The target was methionine–tRNA ligase from Bacillota, possibly a single domain of it.

Target sequence: MNEDIKIEPISEEFVDFETFSKSDFRVVKIKDCVAVPKSTKLLQFTLDDGTENERTILSGIHAYYEPEDLIGKNVIAILNLPPRKMMGIDSCGMLLSAVYNVGEEEKLHLMIVDENIPAGAKLY

Starting nanobody, numbered sequentially along the chain: QLQLVESGGGLVQAGGSLRLSCTASGSTIDMGWFRQGPGKEREFVAVIFVPTGGTYYVDSVKGRFTISRDNAKNTLYLQMNSLKSEDTAVYYCAADKSASDLTTYWGKGTRVTVSS

Predicted complex (target, then binder):
Amino acid sequence: MNEDIKIEPISEEFVDFETFSKSDFRVVKIKDCVAVPKSTKLLQFTLDDGTENERTILSGIHAYYEPEDLIGKNVIAILNLPPRKMMGIDSCGMLLSAVYNVGEEEKLHLMIVDENIPAGAKLY
Amino acid sequence: QLQLVESGGGLVQAGGSLRLSCTASGSTIDMGWFRQGPGKEREFVAVIFVPTGGTYYVDSVKGRFTISRDNAKNTLYLQMNSLKSEDTAVYYCAADKSASDLTTYWGKGTRVTVSS
């Protein structure tokens, strides 16, 4: 049953390579994941980004994932977004997901990648 | 645009039971219940996730409240058993349409009063 899959059209605007290159996409490892109290959808991620410091990112994907199933996974993030305060917590970056619809139903897949990639490896 | 309509509130004696309902006008990825007691901030009670069927409860209601959903009727339920006076509140249905949308949609609430 693959009918009625709806995917957002590819942008008709080009981005120049210099602008694209400013975005810092990395593989990061999920060290911990917990539901945010008082939120129906937020998960708080503690990430290894390849540095000595832990990185916090919040993501609204609780409807799709049990937190304990994500611990230890390698995922893709953009790391150089300005920090964004969400439920009083600074979220430093964004985890990437692929999204499409089947009929009216949203489908979401977090970009989980090869477990053997070192945390902090840069995407090109 | 997403509309949520609650029902089932009322007056009940401590130890009693009530079942709340909430009907959504469209598709959601989660539906849940919040409550606001007299002079208190609104607090989370329970949520059910549509894609997984998973549920999550605040500790104070675990074992007493059960959240469920009838997919065909797009209707959320909260079965409240062993009610206590501290459960007295206006109960609000809440829902999210997508993971990326920051908007949470709210019903108007249904009042539950637990008398001792």
């Amino acid at each position: 049953m693959n009918e009625d899959i709806k995917i957002e059209p590819i942008s008709e605007e080009f981005v120049d390579f210099e602008t694209f290159s400013k975005s810092d996409f990395r593989v990061v490892k999920i060290k911990d994941c917990v539901a945010v109290p008082k939120s129906t959808k937020l998960l708080q991620f503690t990430l290894d980004d390849g540095t000595e410091n832990e990185r916090t990112i919040l993501s609204g994907i609780h409807a799709y994932y049990e937190p304990e199933d994500l611990i230890g996974k390698n995922v893709i993030a953009i790391l150089n977004l300005p920090p964004r305060k969400m439920m009083g917590i600074d979220s430093c970056g964004m985890l990437l997901s692929a999204v499409y619809n089947v009929g009216e139903e949203e489908k979401l897949h977090l970009m989980i990648v090869d477990e053997n990639i070192p945390a902090g490896a840069k995407l090109y | 645009q997403l509309q949520l309509v609650e029902s089932g509130g009322g007056l009940v004696q401590a130890g009693g039971s009530l079942r709340l309902s909430c009907t959504a006008s469209g598709s959601t990825i989660d539906m849940g219940w919040f409550r606001q007691g007299p002079g208190k901030e609104r607090e989370f009670v329970a949520v059910i996730f549509v894609p997984t069927g998973g549920t999550y409860y605040v500790d104070s209601v675990k074992g007493r409240f059960t959240i469920s959903r009838d997919n065909a009727k797009n209707t959320l339920y909260l079965q409240m058993n062993s009610l206590k006076s501290e459960d007295t509140a206006v109960y609000y249905c809440a829902a999210d349409k997508s993971a990326s949308d920051l908007t949470t949609y709210w019903g108007k609430g249904t009042r539950v009063t637990v008398s001792s």

All structures and binding effects here were model predictions, and experiments might show something different.

## Mutant 1: I29V

The binder's Ile29 rested against the target's Ala63, Tyr64 and Glu106. After I29V, predicted binding deteriorated. The mutant could not be placed confidently on the target, but valine is one carbon smaller and may have underfilled this site. The starting design remained the incumbent, the best so far.

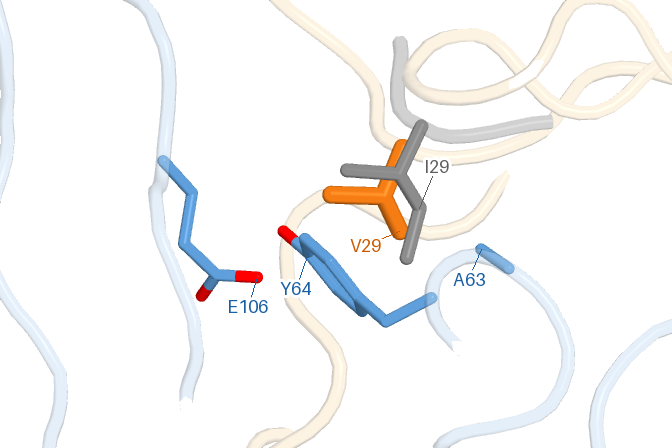
I29V beside target Ala63, Tyr64 and Glu106, with the old side chain gray, the new one orange and the target's residues blue. Dashes in these pictures mark polar contacts in a single prediction; only those that persist from model to model count as bonds in the text.

## Mutant 2: I29K and V47N

Lysine replaced the same Ile29, and asparagine replaced Val47, which touched target Thr40. What the pair did was reduce predicted binding. No reliable complex emerged. Both mutations put polar groups at hydrophobic contacts, so either could have been responsible.

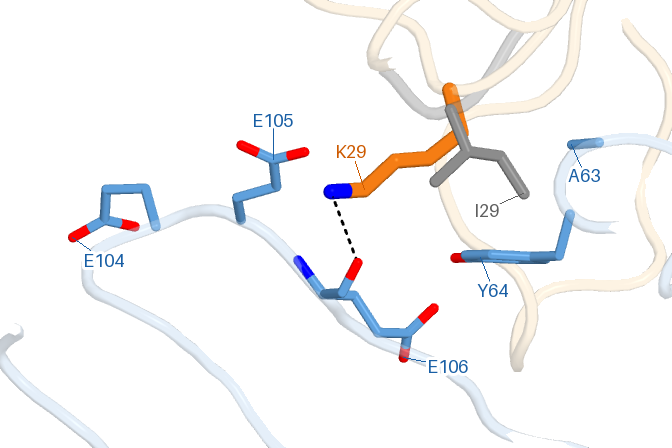
I29K with target Ala63, Tyr64 and Glu104 through Glu106.

## Mutant 3: A99E

The backbone of binder Ala99 formed a hydrogen bond to target Glu106. In the A99E mutant, the modelled interaction was weakened. Its position on the target was uncertain, although repulsion between the new carboxylate and Glu106 was a plausible cause.

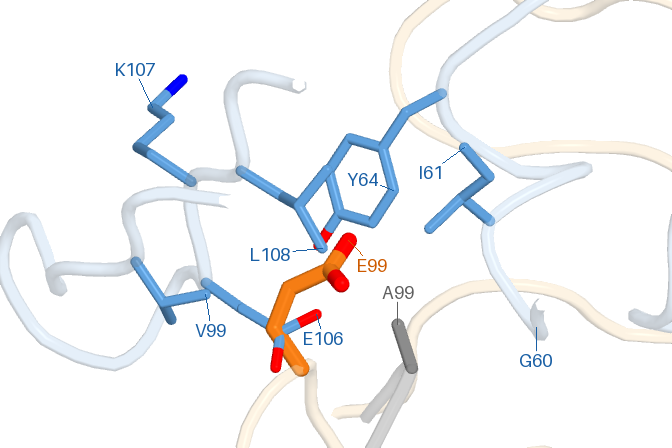
A99E laid onto the incumbent's pose, near target Ile61, Tyr64, Val99 and Glu106.

## Mutant 4: F49K and T52W

Binder Phe49 lay against the target's helical His62 and Ala63, and binder Thr52 against the adjacent Tyr64. Computed binding deteriorated after F49K and T52W. The new contacts could not be established. Losing an aromatic ring or crowding the helix with tryptophan might each have hurt.

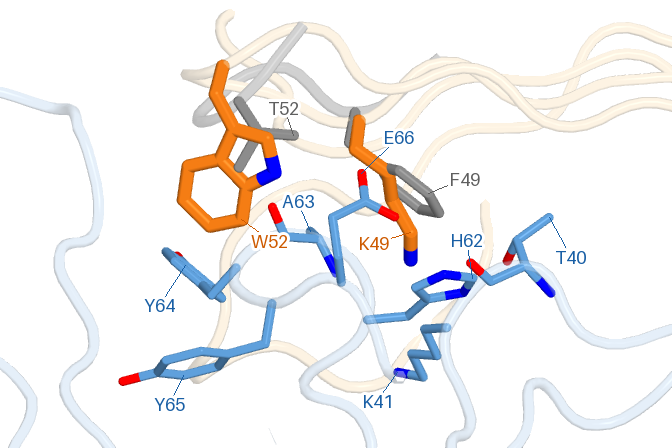
F49K and T52W laid onto the incumbent's pose, near target Thr40 and His62 through Glu66.

## Mutant 5: F49L

Here Phe49 alone was changed, giving leucine its place beside target His62 and Ala63. The effect was to reduce predicted binding. There was no dependable pose, but since leucine is also hydrophobic, the size or flat shape of the ring probably mattered.

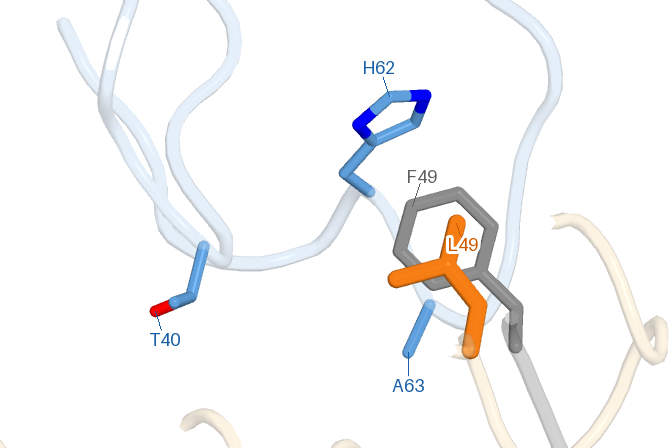
F49L with target Thr40, His62 and Ala63.

## Mutant 6: D96V and A99P

Binder Asp96 hydrogen-bonded to target Thr40 and touched Lys41, while binder Ala99 made its backbone bond to target Glu106. With D96V and A99P, the predicted interaction was weakened, and no clear binding arrangement emerged. Valine's side chain cannot hydrogen-bond and proline lacks a backbone NH, so either bond might have been lost.

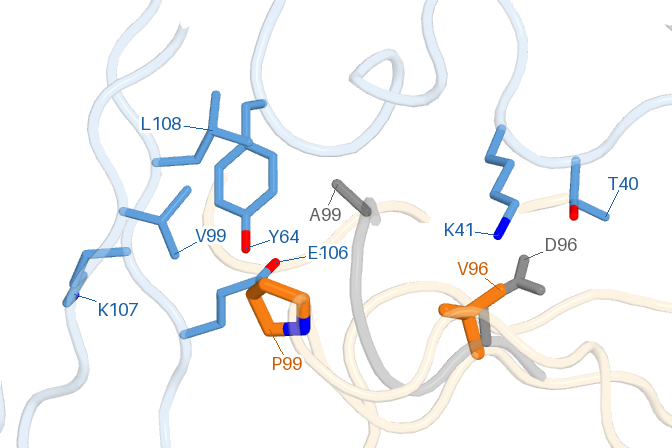
D96V and A99P laid onto the incumbent's pose, near target Thr40, Lys41 and Glu106.

## Mutant 7: G54K

Binder Gly54 only grazed target Glu66. Predicted binding improved after G54K, and this mutant became the incumbent. Lys54 lay against Glu66, and binder Phe49 gained a contact with target Thr40. The long side chain probably added contact surface and a complementary charge, although no salt bridge was seen.

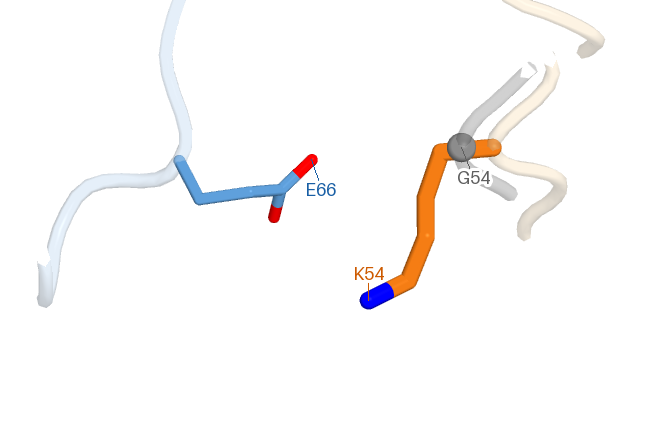
G54K with target Glu66.

## Mutant 8: I29M

Methionine replaced the new incumbent's Ile29, which contacted target Ala63, Tyr64 and Glu106. What I29M did was sharply reduce computed binding. No trustworthy pose was obtained. Methionine is hydrophobic but unbranched and flexible, so the result suggested that this site depended on isoleucine's shape.

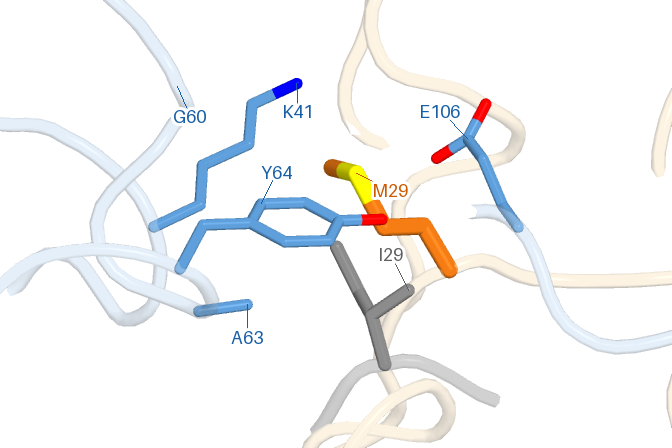
I29M with target Lys41, Ala63, Tyr64 and Glu106.

## Mutant 9: T103V

Binder Thr103 made only glancing contact with target Lys41. In the T103V mutant, the predicted interaction was preserved, and the incumbent stayed. Val103 had no lasting contact with the target, and the threonine hydroxyl had apparently contributed little.

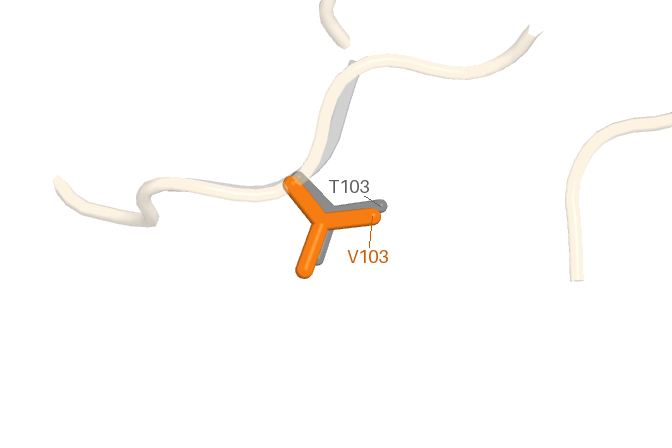
T103V, with no target residue close enough to be drawn.

## Mutant 10: S100L

Binder Ser100 had no consistent partner on the target. Modelled binding improved after S100L, which was carried forward. Leu100 reached Val99 on a target strand, and binder Ser98 gained a backbone hydrogen bond to target Lys41 and a hydrogen bond to target Glu106. The new hydrophobic contact may have steadied the surrounding binder loop.

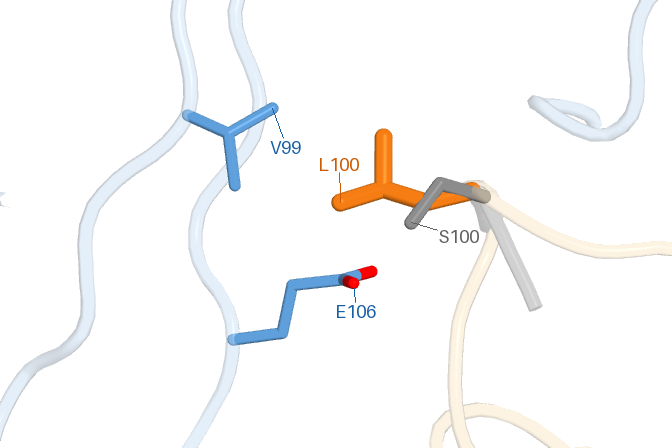
S100L with target Val99 and Glu106.

## Mutant 11: P51W and D96Y

Binder Pro51 sat against target Ala63 and Tyr64. Binder Asp96 hydrogen-bonded to target Thr40 and by now also formed a salt bridge with Lys41. Together, P51W and D96Y greatly reduced predicted binding. The mutant could not be positioned reliably. Either large ring might have crowded the interface, and tyrosine also removed the charge needed for the salt bridge.

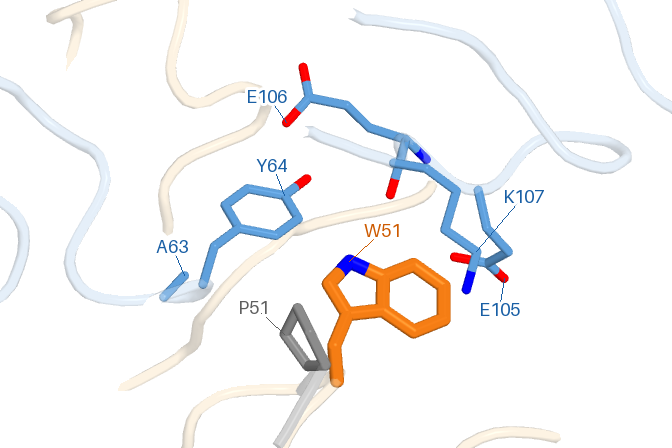
P51W with target Ala63, Tyr64 and Glu105 through Lys107.

## Mutant 12: Y56H and T103D

Binder Tyr56 hydrogen-bonded to target Glu66, and binder Thr103 brushed target Lys41. With Y56H and T103D, the computed interaction was strengthened, and both mutations joined the incumbent. His56 kept the bond to Glu66 and Asp103 made a backbone hydrogen bond to Lys41, while binder Ser27 lost contact with target Glu104. Extra negative charge near the lysine may have helped, but neither mutation was tested alone.

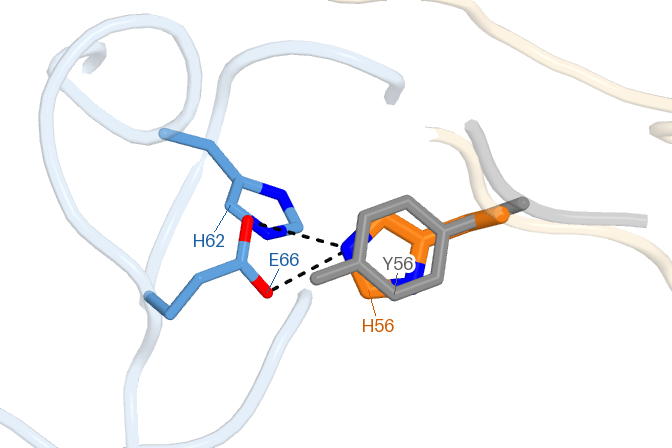
Y56H with target His62 and Glu66.

## Mutant 13: L102D

Binder Leu102 leaned on the target's strand residues Arg84 and Met86. Predicted binding remained comparable after L102D, and the incumbent was retained. Asp102 formed a salt bridge with Arg84, but the Met86 contact disappeared, as did the backbone bond from binder Asp103 to target Lys41. The gain and losses seemed to cancel.

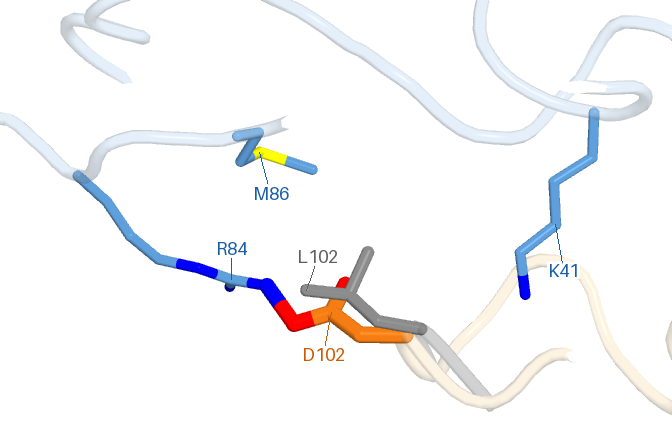
L102D with target Lys41, Arg84 and Met86.

## Mutant 14: D101E

Binder Asp101 held target Lys41 through a backbone hydrogen bond and a salt bridge. D101E basically left modelled binding as it was, and was not kept. Glu101 retained only the backbone bond. Binder Ser98 and Asp103 also lost their backbone bonds to Lys41, and binder Leu102 parted from target Met86. These losses did not explain the unchanged outcome.

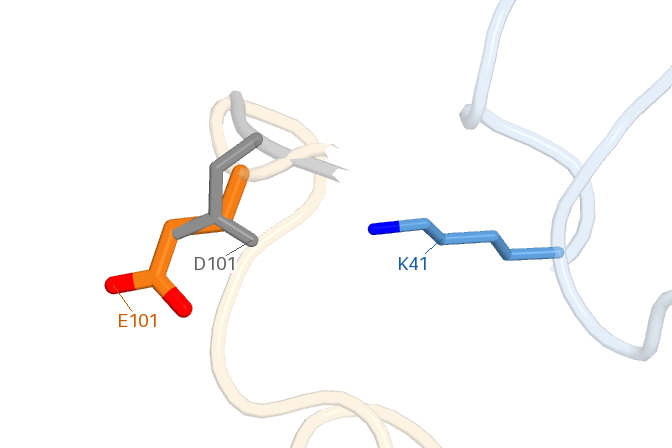
D101E with target Lys41.

## Mutant 15: I29M

I29M was now made in the current incumbent, where Ile29 still touched target Ala63, Tyr64 and Glu106. The predicted interaction was greatly weakened. Again there was no credible pose, suggesting that the mutations added elsewhere could not make up for a poor fit here.

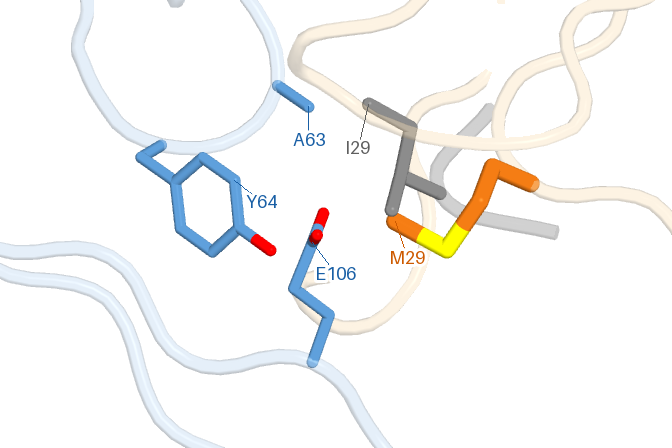
I29M with target Ala63, Tyr64 and Glu106.

## Mutant 16: L102Q

Glutamine replaced binder Leu102, which lay against target Arg84 and Met86. Computed binding remained comparable, leaving the incumbent in place. Gln102 both touched and hydrogen-bonded to Arg84, while the Met86 contact and binder Asp103's backbone bond to target Lys41 were lost. As with aspartate, a polar interaction appeared to compensate.

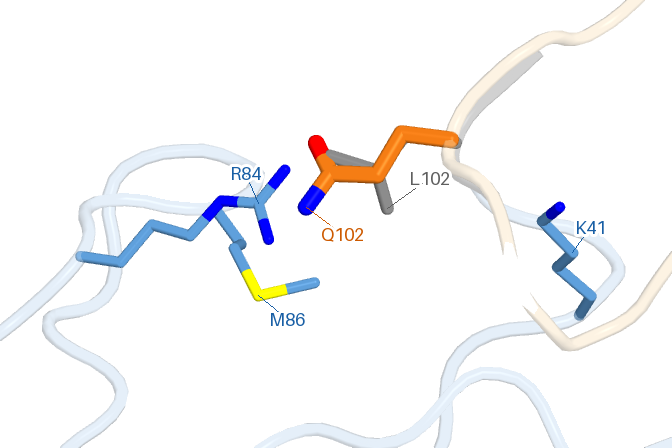
L102Q with target Lys41, Arg84 and Met86.

## Mutant 17: T52R

Binder Thr52 contacted target Tyr64. T52R left predicted binding essentially unchanged and was not carried forward. Arg52 hydrogen-bonded to the backbone of target His62 and Ala63, lay along Tyr64, Tyr65 and Glu66, and formed a salt bridge with Glu66. The cost of immobilizing and desolvating a long charged side chain may have offset these contacts.

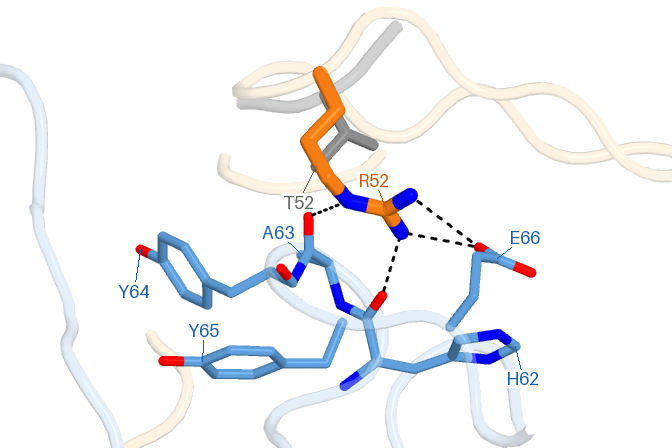
T52R with target His62 through Glu66.

## Mutant 18: F49L and L102I

Binder Phe49 touched target Thr40, His62 and Ala63, and binder Leu102 touched target Arg84 and Met86. With F49L and L102I, the modelled interaction was much weaker. Leu49 kept His62 and Ala63 but lost Thr40, and Ile102 only skimmed target Lys41 and Arg84.

Elsewhere in the binder, Asp30 gained contact with target Thr40 while Phe44 lost it, Thr52 left target Tyr64, and Ser98 lost its backbone bond to target Lys41. F49L had been unfavorable alone and probably contributed, but the share of L102I was unknown.

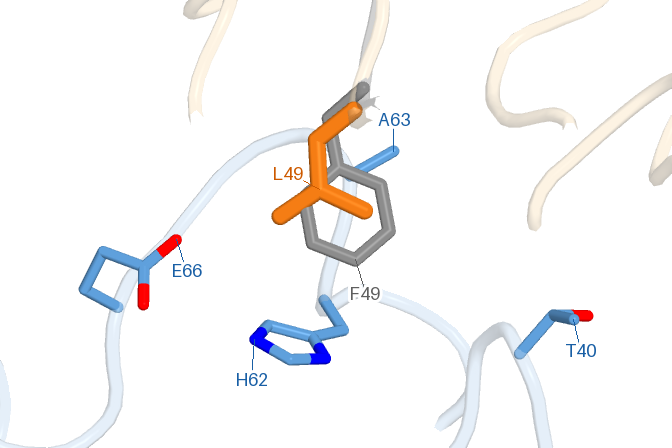
F49L with target Thr40, His62, Ala63 and Glu66.

## The final design

Mutant 12 was the best overall. It carried G54K, Y56H, S100L and T103D, and its predicted binding was far better than that of the starting nanobody, with a confidently modelled interface.

Final sequence: QLQLVESGGGLVQAGGSLRLSCTASGSTIDMGWFRQGPGKEREFVAVIFVPTGKTHYVDSVKGRFTISRDNAKNTLYLQMNSLKSEDTAVYYCAADKSALDLDTYWGKGTRVTVSS

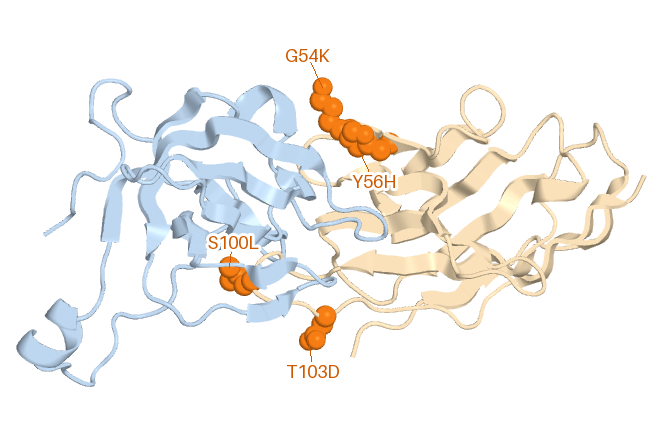
The final complex, with the target pale blue, the binder pale orange and side chains that differ from the start as orange spheres.

## What the predictions favored

Against the target's helical His62, Ala63 and Tyr64, the predictions favored hydrophobic binder residues of a particular shape: isoleucine at 29 and an aromatic ring at 49. Binder Pro51 and Thr52 completed that patch, and Phe34, Phe44, Val47 and Phe49 gathered around target Thr40.

At the target's charged loops, they favored complementary charges and hydrogen bonds. Target Lys41 formed salt bridges with binder Asp96 and Asp101, and bonded to the binder's backbone at Ser98, Asp101 and Asp103. Target Glu66 was met by binder Lys54 and His56, and target Lys38 by binder Glu41. Toward the target's strands, a small alanine at binder position 99 suited the neighborhood of target Glu106, and leucine at 100 suited target Val99.

The changes to avoid were reshaping Ile29, removing the ring of Phe49 and placing glutamate at binder position 99. Replacing binder Val47, Pro51 or Asp96 was also disfavored, though each was tested only in a double mutant. Arginine at 52, glutamate at 101 and aspartate or glutamine at 102 were tolerated without predicted gain, even where they added polar contacts.